# Tuning a nanobody against a Bacillaceae glutaredoxin domain

The target was a glutaredoxin domain-containing protein from Bacillaceae.

Target sequence: MKKNYGVTVFTMPHCPACINLKKWLIKENITFTEKDIIKDLKAQKEFEDLSLKYTPTIFIENGEETHKFIGAPIKELEKILLSESSSK

Starting nanobody, numbered sequentially along the chain: QVQLQESGGGLVQAGGSLRLSCAASGSTFSIIRIGWYRQAPGKEREQVAGILDDDETLYADSVKGRFTISRDNDTVYLQMNSLKPEDTAVYYCAAIDRRYGPPFRPLMYWGQGTQVTVSS

Structure prediction before any mutation:
């Protein structure tokens, strides 16, 4: 793990982009919290309270900043989660 | 299109039971969850229970052990036992489509609501 990030992903069943994002996170050994808005009523409430619009939505936190991405933008995620500061 | 028709609401004494029904009709093939929401006067609408297309069930903490959701084909039931005055609300059946509707939220269908009143 290159940096000490907290990674949270809002998902739902039958969501190809959610599946692709989770597969990539697992392949890269990135620990993440999944919040399935269909299978978890608390996750659905949180999704609505944050006014989120669609899945997947991923949050990356490092104590200084929070990054939010919609969809599965792997290239951008690599820059934050895997790069040794080359993208900064 | 999906239509939802609720029934089974009414007045009941505390400690009593009611069974709500929600009949779903129309194009139901893509519905991933059918469940119940409730709204009491002056409060936010809250999720109560849901049943997924694989029959997995979900419950709000406030109703666990007292309410049971079940399904028979396209009809979903909510058995409500040990009712308390704080369960008084309009109960809405709601269905979630696995497809997205505008503006990019999961598409939801709602019933008209049925009143449940629990007297002390």

All structures and binding effects described here were predicted by computation, not measured.

## Variant 1

Changing Arg105 to Glu in the binder's CDR3 was predicted to be neutral. The arginine had sat near the like-charged target Lys53, whereas glutamate lay against target Tyr54. Any relief of repulsion may have been offset by the loss of binder Asp61's salt bridge to target Lys42. The starting design remained the incumbent.

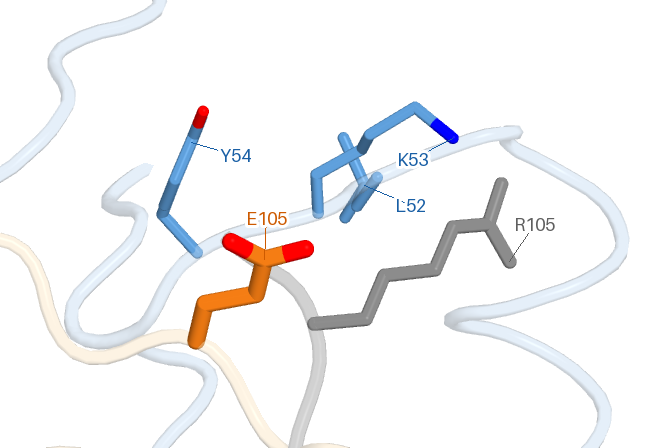
Arg105 to Glu beside target Leu52, Lys53 and Tyr54, with the old side chain gray, the new one orange and target residues blue. These views use one predicted model apiece and draw its polar contacts as dashes; the text follows the consensus of the predictions, so the two can differ.

## Variant 2

Arg33 to Pro in CDR1, with Leu52 to Phe in CDR2, underperformed in silico and could not be placed reliably. Arg33 had hydrogen-bonded to target Gln44 and the Ile38 backbone, which proline cannot do. Leu52 had touched target Ile38 and Lys39, so added bulk there was also suspect.

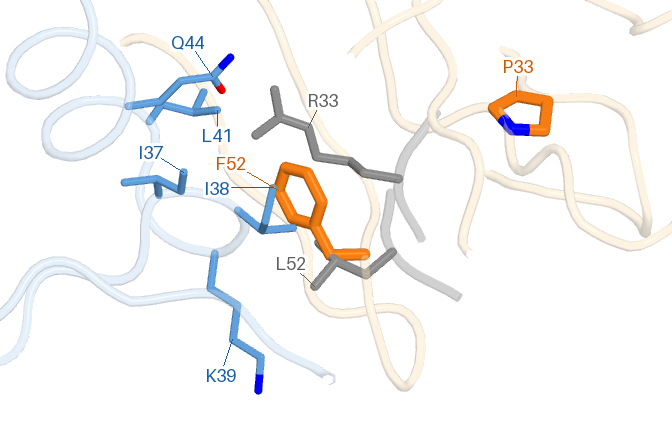
Arg33 to Pro and Leu52 to Phe, overlaid on the earlier pose near target Ile38, Lys39 and Gln44.

## Variant 3

Pairing Tyr59 to Asn in CDR2 with Ile96 to Thr in CDR3 gave a poorer predicted binder of uncertain orientation. Tyr59 had only grazed target Leu41, while Ile96 had rested against target Ile38. Weakening that hydrophobic contact seemed the likelier cause.

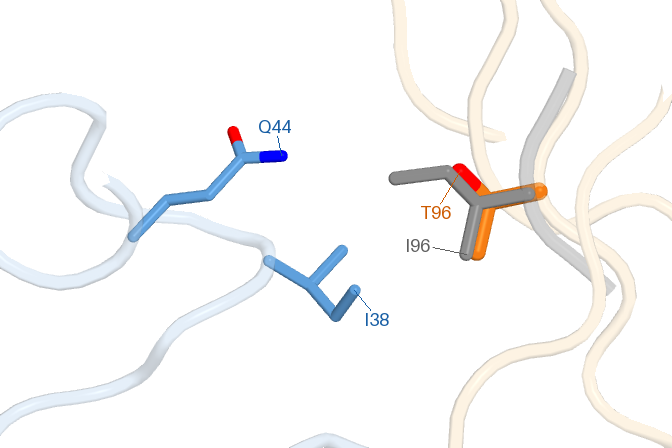
Ile96 to Thr near target Ile38 and Gln44.

## Variant 4

Tyr59 to Val plus Phe104 to Thr in CDR3 left predicted affinity about level, and neither was kept. Val59 made no lasting contact. Phe104 had leaned on target Tyr54; threonine instead met target Met12 and Cys15, its backbone hydrogen-bonding to Thr55. Contacts lost elsewhere may have cancelled these gains.

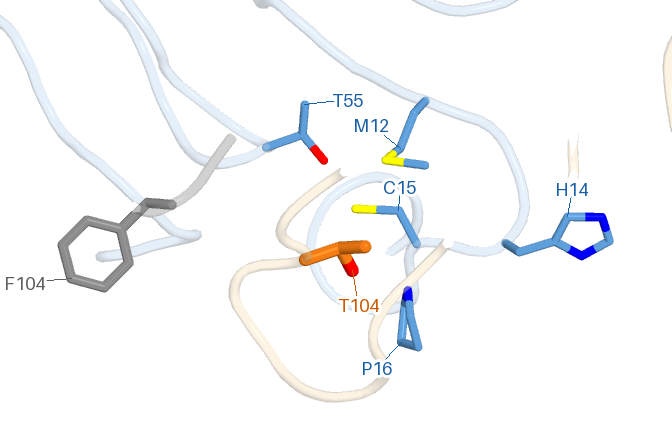
Phe104 to Thr near target Met12, Cys15 and Thr55, with the old binder overlaid on the new pose.

## Variant 5

Leu52 to Thr outperformed the incumbent in silico and took its place. Threonine only brushed target Ile38 and Lys39, but binder Asp54 and Glu56 gained salt bridges to Lys39, and Asp53 a hydrogen bond to target His14. The smaller side chain probably let its acidic CDR2 neighbors reach the target.

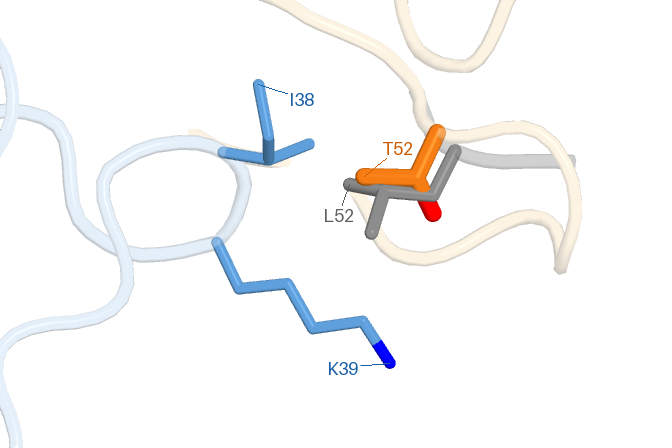
Leu52 to Thr beside target Ile38 and Lys39.

## Variant 6

Asp54 to Tyr and Glu56 to Trp, both in CDR2, were together expected to reduce affinity. Their salt bridges to target Lys39 vanished: tyrosine turned to target His14, and tryptophan scarcely reached the lysine. Aromatic surface apparently compensated poorly for complementary charge.

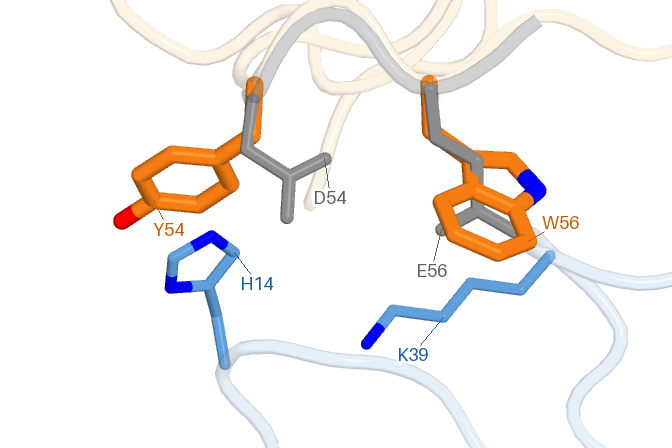
Asp54 to Tyr and Glu56 to Trp near target His14 and Lys39.

## Variant 7

Arg33 to Glu, with Arg98 to Ile in CDR3, was predicted to be strongly deleterious, and no dependable complex emerged. Glutamate cannot donate arginine's hydrogen bond to the target Ile38 backbone, a plausible explanation. Arg98, which had contacted target His14, could not be assessed separately.

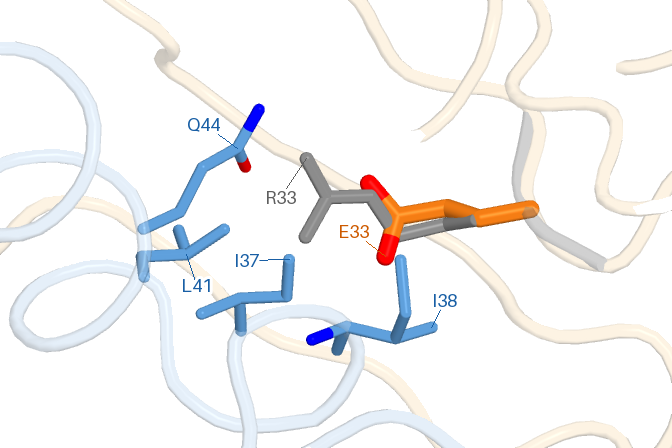
Arg33 to Glu, overlaid on the earlier pose near target Ile38 and Gln44.

## Variant 8

Combining Ile96 to Ser with Arg98 to Gln made a much poorer predicted binder, with no settled binding mode. The original residues had contacted target Ile38 and His14, respectively. As in variant 3, a small polar residue at 96 may have left Ile38 without a hydrophobic partner.

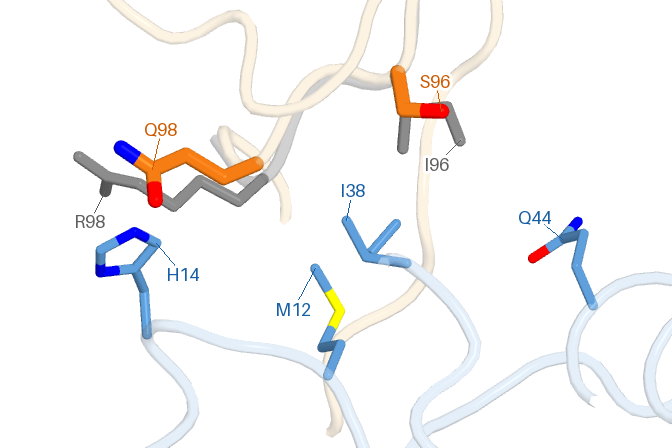
Ile96 to Ser and Arg98 to Gln near target His14 and Ile38.

## Variant 9

Ile32 to Trp in CDR1, alongside Arg98 to Trp, underperformed badly in silico. The originals had fitted against target Ile38 and His14, and the indole rings may have crowded those sites, although the modelled complex was too uncertain to show this.

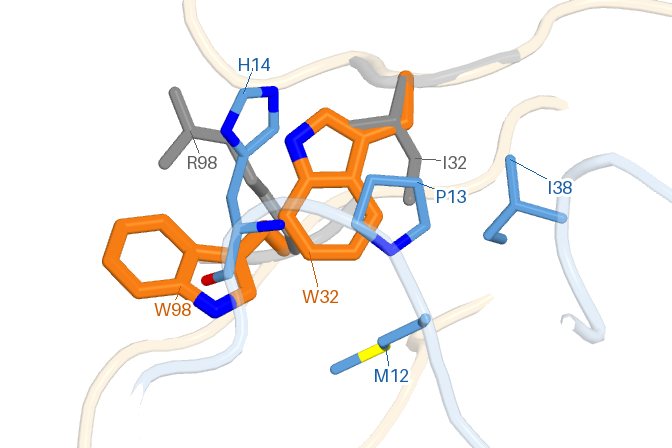
Ile32 to Trp and Arg98 to Trp near target Met12, His14 and Ile38.

## Variant 10

Pro106 to Ile in CDR3 proved neutral in the predictions and was not retained. Proline had touched target Ile37; isoleucine also reached Met12, Phe47, Lys53 and Thr55, and formed a backbone hydrogen bond with Lys53. However, CDR2 lost the links from Asp53 to target His14 and Asp54 to target Lys39, perhaps erasing the benefit.

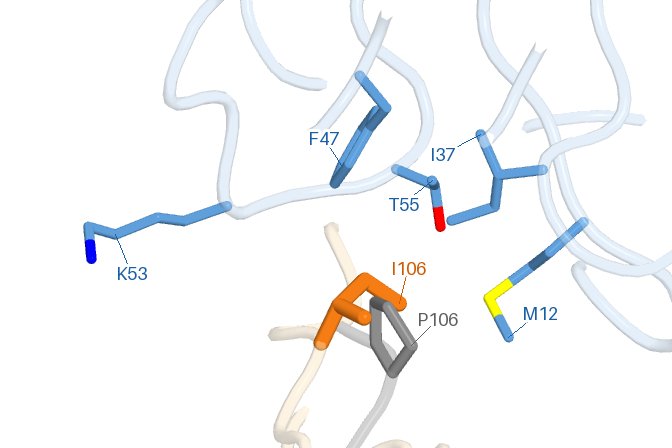
Pro106 to Ile among target Met12, Ile37, Phe47, Lys53 and Thr55.

## Variant 11

Asp53 to Asn in CDR2, with Arg98 to Asn, was predicted to be deleterious. Asn53 lost the hydrogen bond to target His14, and Asn98 contacted target Met12 instead of that histidine. Binder Asp54's salt bridge also disappeared, suggesting a weakened hold by CDR2.

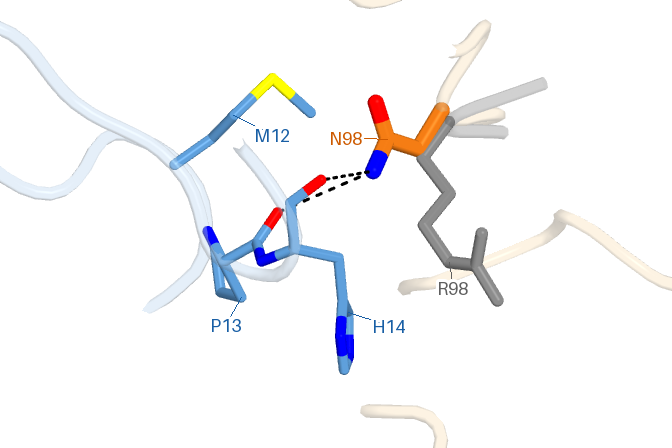
Arg98 to Asn near target Met12, Pro13 and His14.

## Variant 12

Pro102 to Tyr in CDR3 was expected to leave affinity essentially unchanged. Neither residue engaged the target consistently, which probably explained the indifference. The incumbent stood.

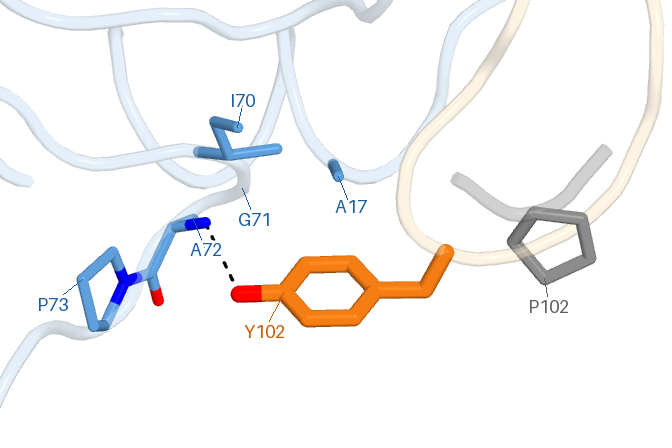
Pro102 to Tyr near target Ala17, Ile70 and Pro73.

## Variant 13

Ile32 to Phe, with Pro103 to Leu in CDR3, was expected to reduce affinity sharply and yielded no trustworthy complex. Ile32 had contacted target Ile38, and Pro103 target Tyr54. Either an oversized ring or the loss of proline's restraint on the loop could have been responsible.

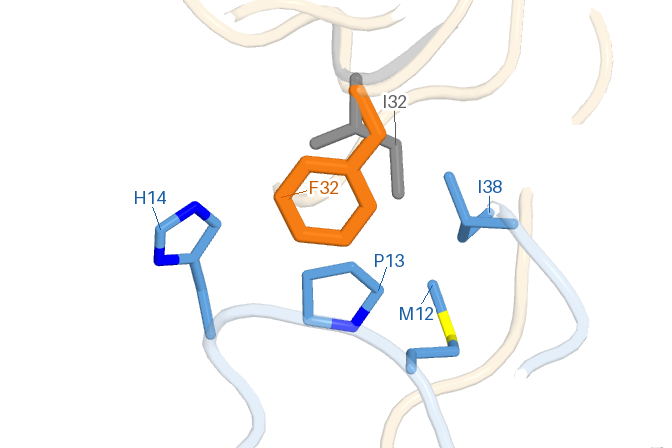
Ile32 to Phe near target Pro13 and Ile38.

## Variant 14

Thr52 to Asp plus Phe104 to Gly fell far below the incumbent in silico, with the binder's placement unresolved. In the incumbent, Phe104 touched target Cys15 and Pro16 and hydrogen-bonded through its backbone to Thr55. Glycine may have made that segment too flexible, while aspartate added charge where threonine had skimmed target Ile38 and Lys39.

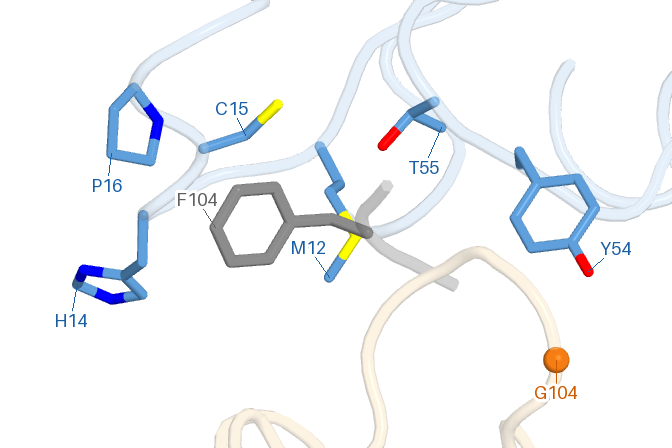
Phe104 to Gly, overlaid on the earlier pose near target Cys15, Pro16 and Thr55.

## Variant 15

Arg98 to Val with Phe104 to Ser was a far better predicted binder and became the incumbent. Position 98 exchanged target His14 for a hydrophobic contact with Met12. Serine kept the Cys15 contact and the backbone pairing with target Thr55. Binder Tyr100 gained contacts with target His14 and Cys15, and Ile32 with Pro13. Trimming large side chains seemingly allowed a closer fit, though neither replacement could be credited alone.

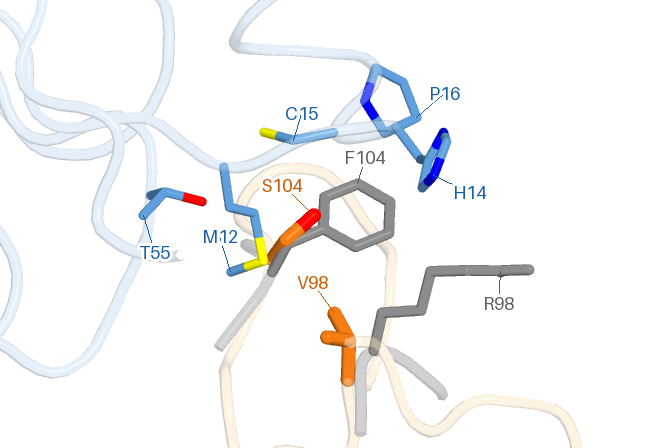
Arg98 to Val and Phe104 to Ser near target Met12, His14, Cys15 and Thr55.

## Variant 16

Thr52 to Trp was predicted to be highly deleterious. Threonine had just grazed target Ile38, whereas tryptophan pressed against Pro13, His14 and Ile38. The binder shifted, Ile32 lost its contacts with target Pro13 and Ile38, and Arg33 lost its bond to the Ile38 backbone. The ring appeared to wedge CDR1 away.

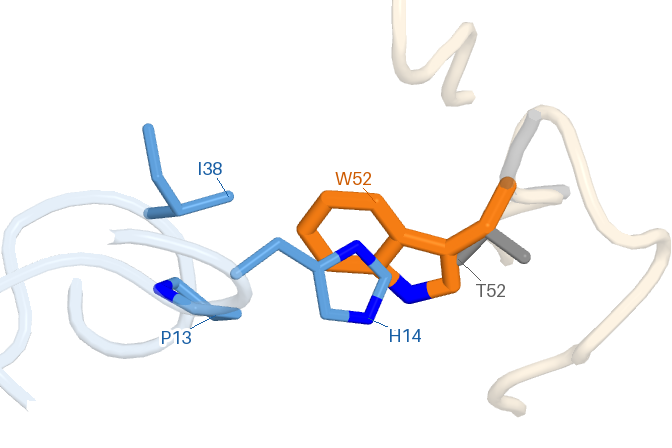
Thr52 to Trp near target Pro13, His14 and Ile38, with the old binder overlaid on the new pose.

## Variant 17

On its own, Tyr59 to Val was predicted to be neutral and was not kept. Both side chains only brushed target Leu41, as suits a peripheral position.

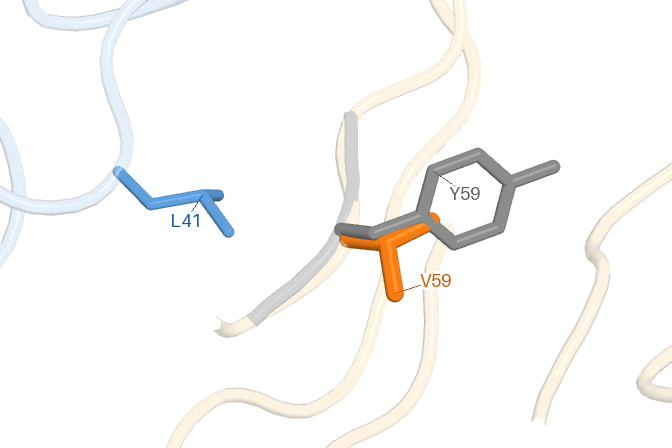
Tyr59 to Val beside target Leu41.

## Variant 18

Ile32 to Val, with Tyr100 to Trp in CDR3, was expected to enhance affinity, and both were adopted. Valine kept target Ile38 but gave up Pro13. Tryptophan covered target His14 and Cys15 as tyrosine had, while binder Ser104 lost its Cys15 contact. The broader ring may have helped, but the contacts did not clearly explain the gain.

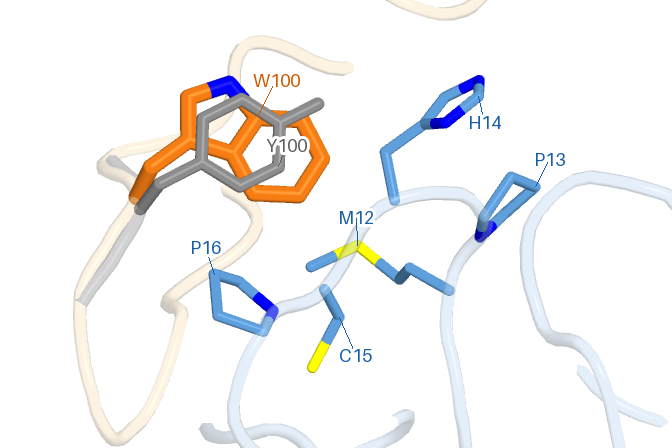
Tyr100 to Trp near target His14, Cys15 and Pro16.

## What the predictions favor

Variant 18 was the best overall, a far better predicted binder than the start, with a confidently modelled interface. It carried Ile32 to Val, Leu52 to Thr, Arg98 to Val, Tyr100 to Trp and Phe104 to Ser.

Final sequence: QVQLQESGGGLVQAGGSLRLSCAASGSTFSIVRIGWYRQAPGKEREQVAGITDDDETLYADSVKGRFTISRDNDTVYLQMNSLKPEDTAVYYCAAIDVRWGPPSRPLMYWGQGTQVTVSS

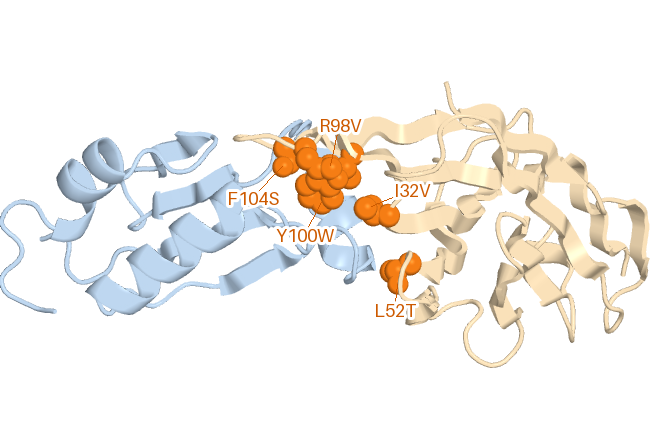
The final complex, with the target pale blue, the binder pale orange and side chains that differ from the start as orange spheres.

Around target Ile38, the predictions favored compact aliphatic residues at binder positions 32 and 96, with Arg33 bonding to its backbone and to Gln44. Framework Tyr37 and Gln47 also held target Gln44, and Leu58 covered target Leu41. Target Lys39 was best served by acids at 54 and 56, with a small threonine at 52.

In CDR3, the favored combination put valine at 98 against target Met12, tryptophan at 100 over His14 and Cys15, and serine at 104, pairing through its backbone with Thr55. Binder Pro103 and Arg105 lay against target Tyr54, and Pro106 met Met12, Ile37 and Phe47. Positions 59, 102, 105 and 106 tolerated the single replacements tried.

The predictions argued most directly against bulk at 52. They also disfavored aromatics at 32, polar residues at 96, glycine at 104, and removing Arg33 or the CDR2 acids, although these lessons came from paired replacements and were less certain.